Biochemist: The target is Peptidase C56 from Inquilinus: MTDQPLANKTVAVLVANGFEETDMTEPQRALLAAGATIKLVSSEQALVNGWHGDGWGHYFTVDVVISDALAADFDALVVPGGERSVQKLASNPHTKRFLRGFVDGEKPLAMIGKAVTLLTVAERAAGRKLAASETEAESLQAAGAEIQEEAIFVDGPLVSAREDAASSALKDEVLRVFSDHAIALAAAA

The starting minibinder is: QPEPDPEDARRAAEIAFEAAIRNGIDVSRVRLYARPYSPDDDDYEYDVTVEDADGEVLAAYRVRIQ

Modelled complex:
């Protein structure tokens, strides 16, 4: 097994102001160690503000404004939670297009906490098996999703996680799913 | 309802970000934290740290918002 299974892979992280920082920084550390390039995609210009604990956290460099982002330019996507970030993403017209590119292309996709509800915005929740908390479950079920009891659920290339999932377990599952996908693609080529 | 971002803290972070660029710091992979230096109404100063991805402080600025 290679030490750099994600070498030459570019992972998008889709955020807006108020995203839960640890939903990004924990997987990012693991993905970087596996050789991936990470690009922050946001509706915010230059800097996007995270949320940590009970308040505003750091400002992070935005690499690509979402209006300029094409799913075709990325190999995988991570969507951090955070109520404020998810609400802003849900209201952005580019979110639907961008998410559909990953879902329809069967690219690795991690949706964390409240971010899982963005599958309803993309109209791609029907028939999906998802981890979600009770606060998100009603709308996802109404859209035809099958809510699982696990805190983290893997459905092919799709990783979903409840807000209360342990950060270390989430990081490990994201890394595993993204790496397994990249290895499988390399073997098929 | 989401709380709005403090406009002064964001502006302080933007000023520090631009200063880091002028000072030759590679800002492609940084994070910034803006903390009020003095919270009284007549002193709108922020201490802004610029850190790399590992949390190492690359620069620190005191920014006055007017």
């Amino acid at each position: 097994m290679t030490d750099q299974p994600l070498a030459n892979k570019t992972v998008a992280v889709l955020v807006a102001n108020g995203f839960e920082e640890t939903d990004m920084t924990e997987p990012q550390r693991a993905l970087l160690a596996a050789g991936a390039t990470i690009k922050l995609v946001s509706s915010e210009q230059a800097l996007v503000n995270g949320w940590h604990g009970d308040g505003w956290g750091h400002y992070f460099t935005v690499d690509v404004v979402i209006s300029d982002a094409l799913a075709a330019d990325f190999d995988a996507l991570v969507v951090p939670g955070g109520e404020r970030s998810v609400q802003k993403l849900a209201s952005n017209p580019h979110t639907k297009r961008f998410l559909r590119g990953f879902v329809d292309g069967e690219k690795p996709l991690a949706m964390i906490g409240k971010a899982v509800t963005l599958l309803t915005v993309a109209e791609r929740a029907a028939g999906r098996k998802l981890a979600a908390s009770e606060t998100e479950a009603e709308s996802l079920q109404a859209a035809g999703a099958e809510i699982q009891e696990e805190a983290i659920f893997v459905d092919g290339p799709l990783v979903s996680a409840r807000e209360d999932a342990a950060s270390s377990a989430l990081k490990d599952e994201v890394l595993r799913v993204f790496s397994d996908h990249a290895i499988a693609l390399a073997a098929a080529a | 309802q989401p709380e709005p971002d403090p406009e002064d803290a964001r502006r302080a972070a933007e000023i520090a970000f631009e200063a880091a660029i002028r000072n030759g710091i590679d800002v492609s992979r940084v994070r910034l934290y803006a903390r009020p230096y003095s919270p009284d109404d007549d002193d709108y100063e922020y201490d802004v740290t610029v850190e790399d991805a590992d949390g190492e402080v690359l620069a620190a600025y005191r920014v006055r918002i007017q």

Structural biologist: Every structure and binding effect here is a prediction, with nothing measured.

Biochemist: What's the verdict on the binder mutations E3F and R10M together?

Structural biologist: Unfavourable, with weaker predicted binding. In the first helix, Met10 keeps Arg10's contacts with target Tyr59, but its side chain cannot hydrogen-bond to the backbone of target Gln45 and Leu47. Loop residue Phe3 finds no lasting partner, and binder Asp5 loses target Asn17 and Trp56. Either mutation could be responsible.

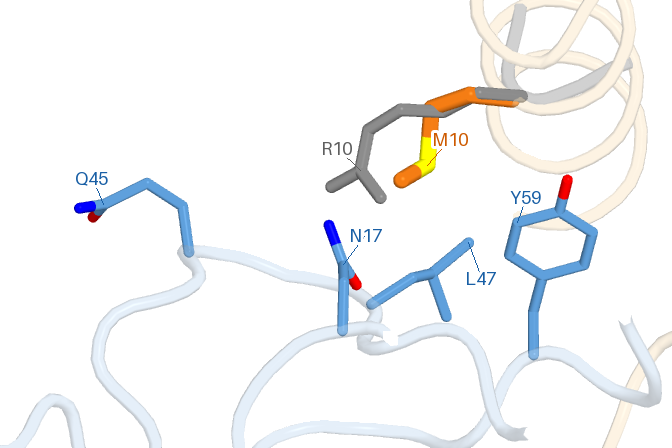
R10M near target Gln45, Leu47 and Tyr59, with the old side chain gray, the new one orange and target residues blue. Each close-up shows one of several predicted models, with close polar atoms joined by dashes; a bond that most other predictions lack is treated as absent in the text.

Biochemist: How does A9R affect the thermodynamic favourability of binding?

Structural biologist: It's predicted to go up. Ala9, in the first helix, only grazes target Tyr59, while the longer arginine hydrogen-bonds to target Gly57's backbone, which may explain the gain. This mutant becomes the parent.

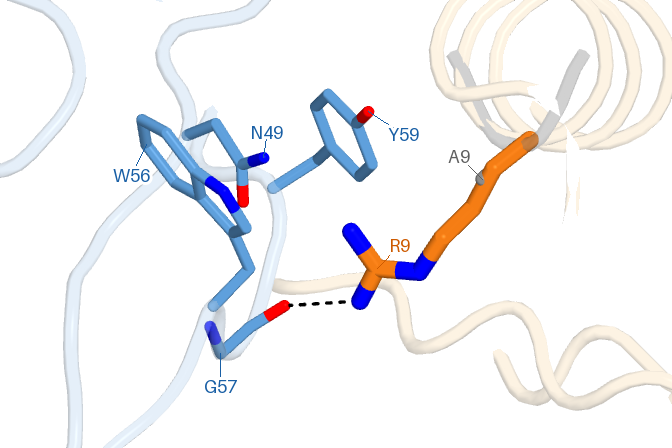
A9R beside target Trp56, Gly57 and Tyr59.

Biochemist: Tell me whether R29Q with L32F affects binding.

Structural biologist: It seems to: modelled binding improves. Binder loop residue 29 goes from glancing contacts to resting against target Ile38. On the first strand, Phe32 retains the backbone pairing with target Tyr59 and adds hydrophobic contact with Leu47. Binder Phe17 and Ala53 also gain target Ala46 and Gln28, respectively. Both mutations carry forward.

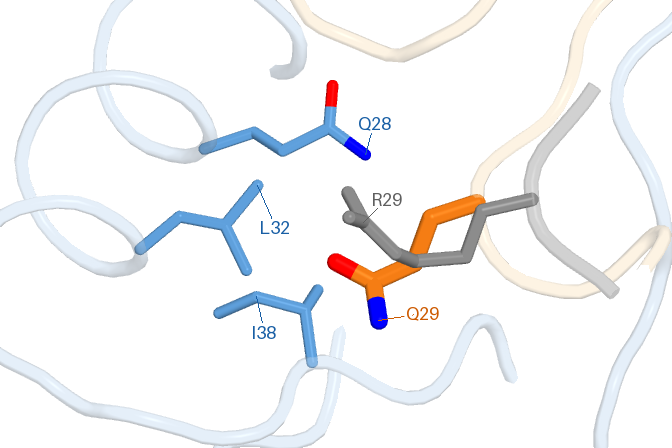
R29Q near target Gln28, Leu32 and Ile38.

Biochemist: Would Q29R bind any differently from the parent?

Structural biologist: Yes, more weakly, by prediction. Restoring arginine loses the contact with target Ile38, along with binder Val30's hydrogen bonds to target Thr61 and Ala53's contact with target Gln28. So glutamine contributes in its own right, perhaps because a long, charged side chain suits this partly hydrophobic patch poorly.

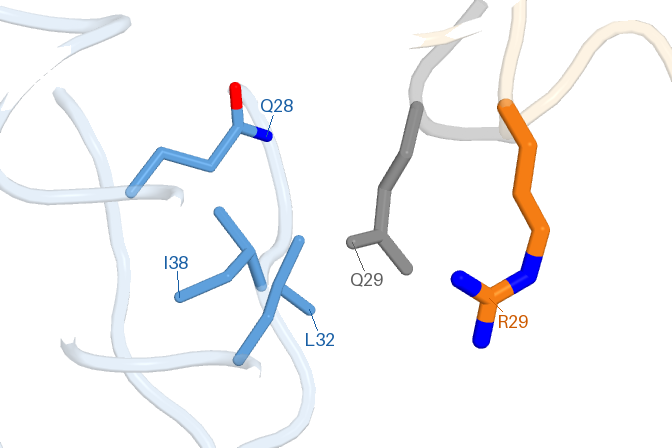
Q29R facing target Gln28, Leu32 and Ile38.

Biochemist: What's the verdict on V30Y?

Structural biologist: Unfavourable: computed binding weakens. This first-strand residue holds target Thr61 through its backbone, and tyrosine does the same. New hydrogen bonds even appear elsewhere, so the contacts don't explain the decline.

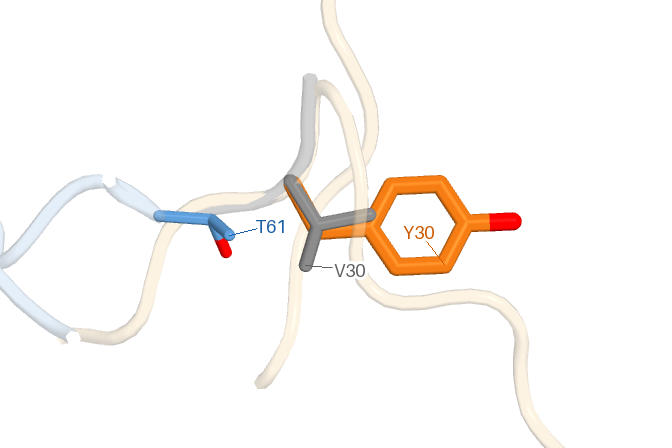
V30Y next to target Thr61.

Biochemist: What happens to the favourability of binding with R10A and R31E?

Structural biologist: It's predicted to fall sharply, and the mutant can't be placed reliably on the target. In the parent, Arg10 lies against target Tyr59, and first-strand Arg31 against target His58 and Phe60. Glutamate might be expected to relieve repulsion from the target's nearby Arg29, but both mutations shorten side chains that cover aromatic rings. Their effects can't be separated.

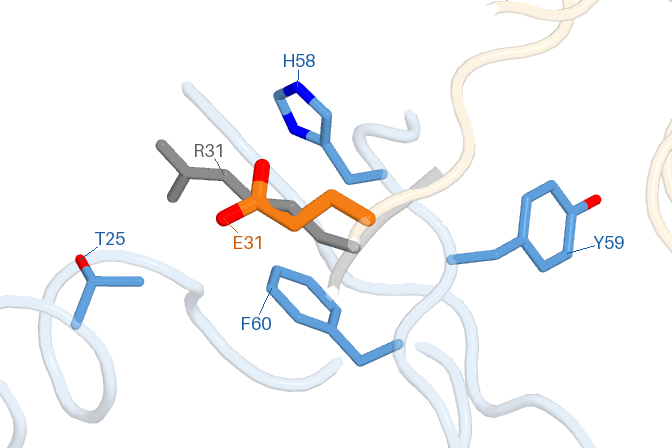
R31E near target His58, Tyr59 and Phe60.

Biochemist: Does E14D affect binding?

Structural biologist: It doesn't appear to in the model. Either acid at this first-helix position only brushes target Leu47, so shortening it sacrifices little. The parent stays.

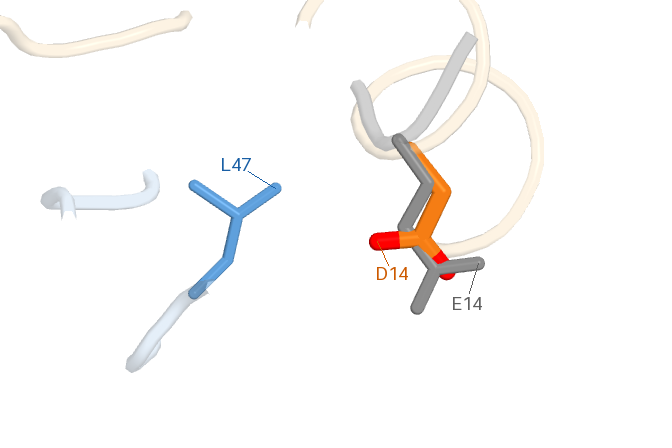
E14D beside target Leu47.

Biochemist: Would Q29M with A53Q bind any differently?

Structural biologist: Yes, it's expected to bind more weakly. Met29 keeps target Ile38 and adds Gln28, while binder loop residue 53 trades target Gln28 for Leu32. Binder Val30 loses hydrogen bonding to target Thr61. The enlarged loop may fit less well, but neither mutation can be singled out.

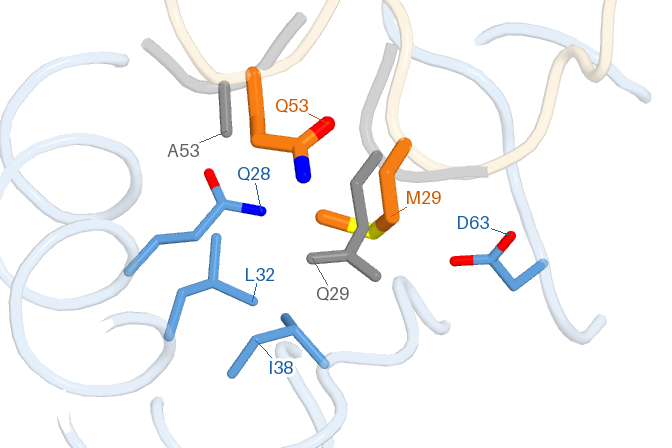
Q29M and A53Q around target Gln28, Leu32 and Ile38.

Biochemist: What's the verdict on F17V?

Structural biologist: Neutral, with predicted binding about the same. From the first helix, Phe17 spans target Ala46, Leu47 and Thr61, whereas valine reaches only Thr61. Binder Gln29 and Val30 lose contacts too, but Arg9, Arg10 and Val27 gain some, possibly compensating.

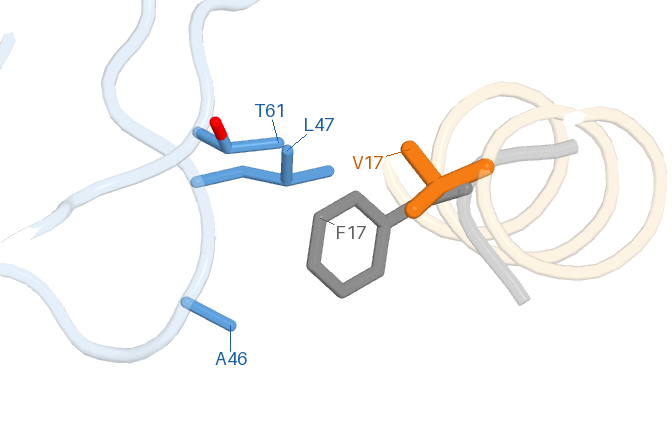
F17V opposite target Ala46, Leu47 and Thr61.

Biochemist: How do Q29V and R31T affect the favourability of binding?

Structural biologist: It drops steeply in the prediction. Thr31 still meets target His58 and Phe60, without the like-charge pairing, but Val29 loses target Ile38, and binder Val30's hydrogen bonds to Thr61 disappear. Two new beta-branched residues might shift the start of the strand, though either alone could be the cause.

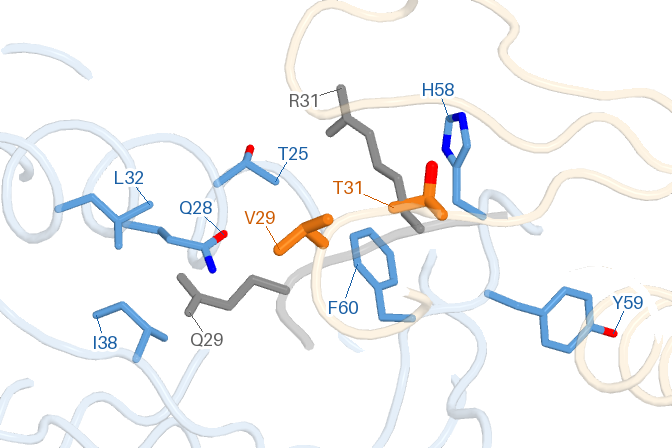
Q29V and R31T with target Ile38, His58 and Phe60.

Biochemist: Tell me whether F32K affects binding.

Structural biologist: It seems to: predicted binding is far weaker, with no trustworthy arrangement of the complex. The parent's Phe32 covers target Leu47 while pairing with Tyr59's backbone. Lysine would probably put a charge into that hydrophobic contact, where it's costly to bury.

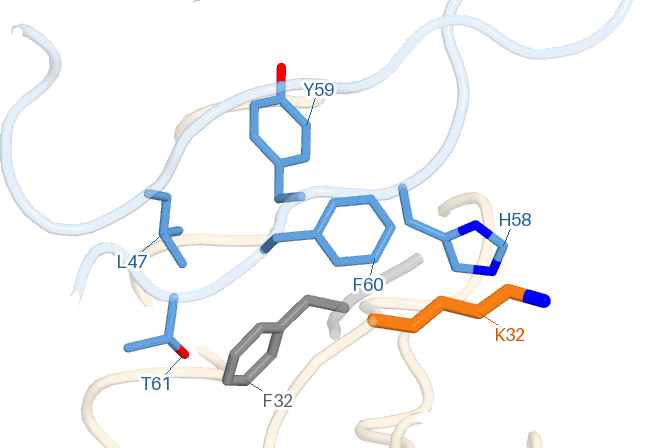
F32K laid onto the parent's pose, near target Leu47, Tyr59 and Thr61.

Biochemist: Would D5S bind any differently from the parent?

Structural biologist: No, essentially no differently, as modelled. In this parent, Asp5 in the opening loop has no persistent target partner, and neither does serine. Minor contact gains elsewhere leave the outcome unchanged.

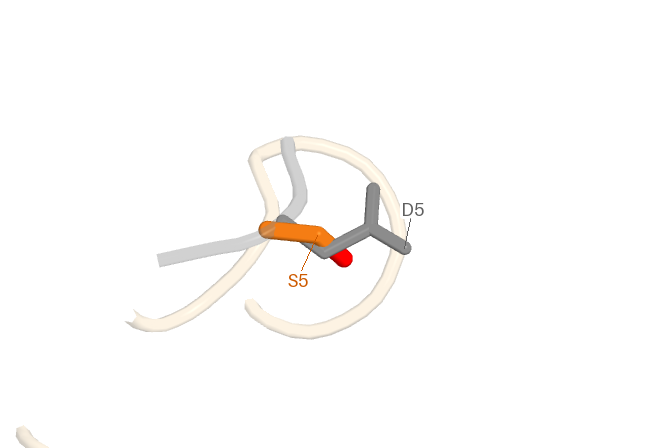
D5S, with no target residue close enough to draw.

Biochemist: What's the verdict on V27E with F32Y?

Structural biologist: Very unfavourable, with much weaker predicted binding. Tyr32 keeps phenylalanine's contacts and also leans on target Tyr59. Binder loop residue 27 loses its backbone hydrogen bond to target Thr61, and Ala53 loses target Gln28. Glutamate may disturb the loop, or tyrosine's hydroxyl may be poorly accommodated.

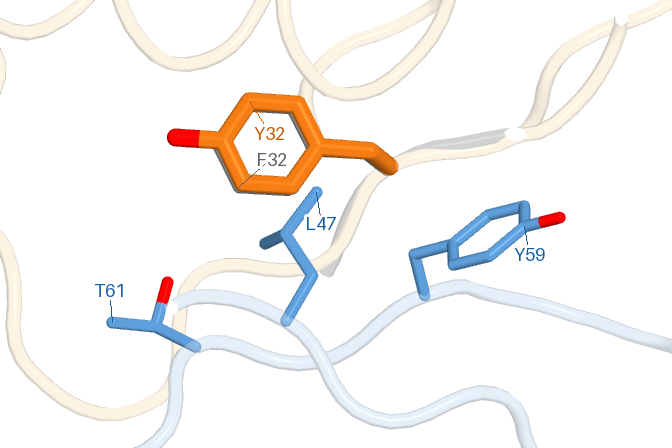
F32Y among target Leu47, Tyr59 and Thr61.

Biochemist: How does P6V affect the favourability of binding?

Structural biologist: It's predicted to be unaffected. At the start of the first helix, proline skims target Tyr59, and valine skims Trp56 as well. Binder Arg9's hydrogen bond to target Gly57 disappears, suggesting that bond isn't indispensable.

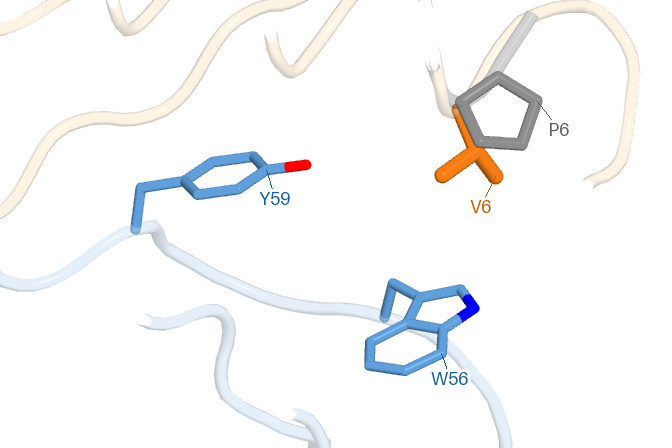
P6V near target Trp56 and Tyr59.

Biochemist: Does E45S affect binding?

Structural biologist: Apparently not, in the prediction. Neither glutamate nor serine at this second-strand position engages the target consistently.

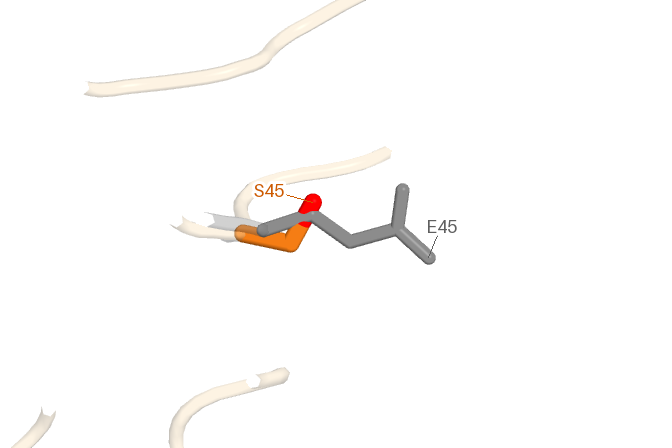
E45S, with no target residue within drawing range.

Biochemist: Would Q29N bind any differently from the parent?

Structural biologist: Yes, it's predicted to bind more strongly. Where glutamine rests against target Ile38, asparagine hydrogen-bonds to that residue's backbone and nestles against target Leu32. Binder Phe32 also gains side-chain contact with target Tyr59. Being one carbon shorter seems to position the amide better. This is the new parent.

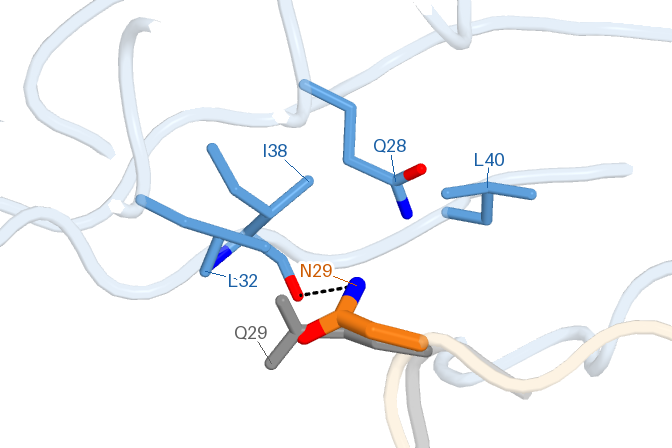
Q29N among target Gln28, Leu32, Ile38 and Leu40.

Biochemist: What's the verdict on F17L?

Structural biologist: Neutral: computed binding barely changes. Leucine keeps target Leu47 but gives up Ala46 and Thr61, while binder Glu14 settles against Leu47 and Arg10 hydrogen-bonds to target Gln45's backbone. As with valine, the ring seems dispensable.

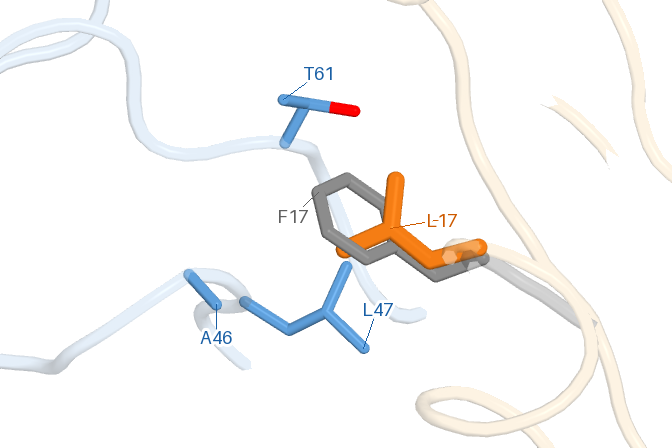
F17L facing target Ala46, Leu47 and Thr61.

Biochemist: And how does R10Q affect the favourability of binding?

Structural biologist: It's essentially unaffected in the model. Glutamine lies against target Tyr59 as arginine does, so this contact appears not to need a positive charge. The parent stays.

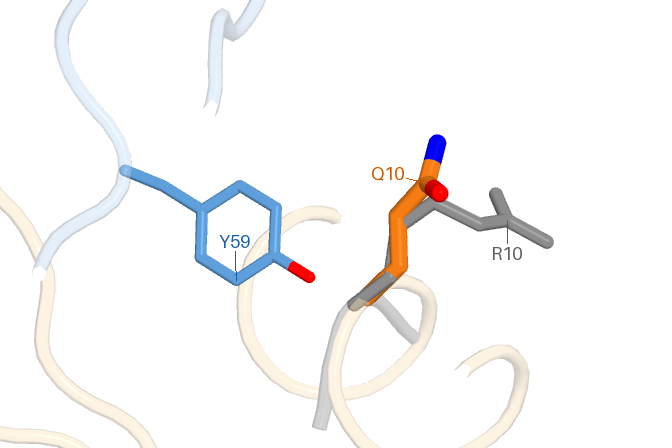
R10Q against target Tyr59.

Biochemist: Which design comes out best overall?

Structural biologist: The one carrying A9R, R29N and L32F, with a confidently modelled interface and far better predicted binding than the start: QPEPDPEDRRRAAEIAFEAAIRNGIDVSNVRFYARPYSPDDDDYEYDVTVEDADGEVLAAYRVRIQ

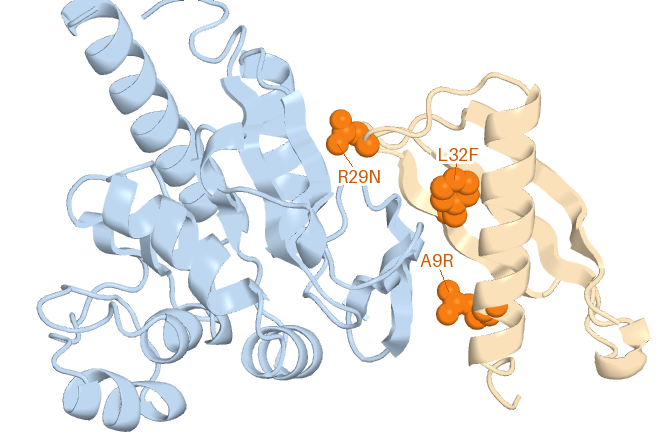
The final complex, with the target pale blue, the binder pale orange and side chains that differ from the start as orange spheres.

Biochemist: What does this target want from a binder?

Structural biologist: The predictions favour a strand laid along target residues 57 to 61. Binder Val30 and Phe32 pair through their backbones with Thr61 and Tyr59, supported by Val27's backbone bond to Thr61. Phe32 supplies a hydrophobic ring for target Leu47 and Tyr59, while Arg31 and Tyr33 flank target His58.

Binder position 29 does best with a short, neutral amide that reaches target Ile38's backbone. In the helix, arginine is favoured over alanine at 9, and Ala13 and either arginine or glutamine at 10 cover target Tyr59. Position 17 accepts phenylalanine, leucine or valine, and 5, 6, 14 and 45 tolerate the substitutions tried.

The predictions argue against lysine at 32, arginine at 29 and tyrosine at 30. Replacing Val27 or Arg31 also calls for caution, although those large losses come only from paired mutations.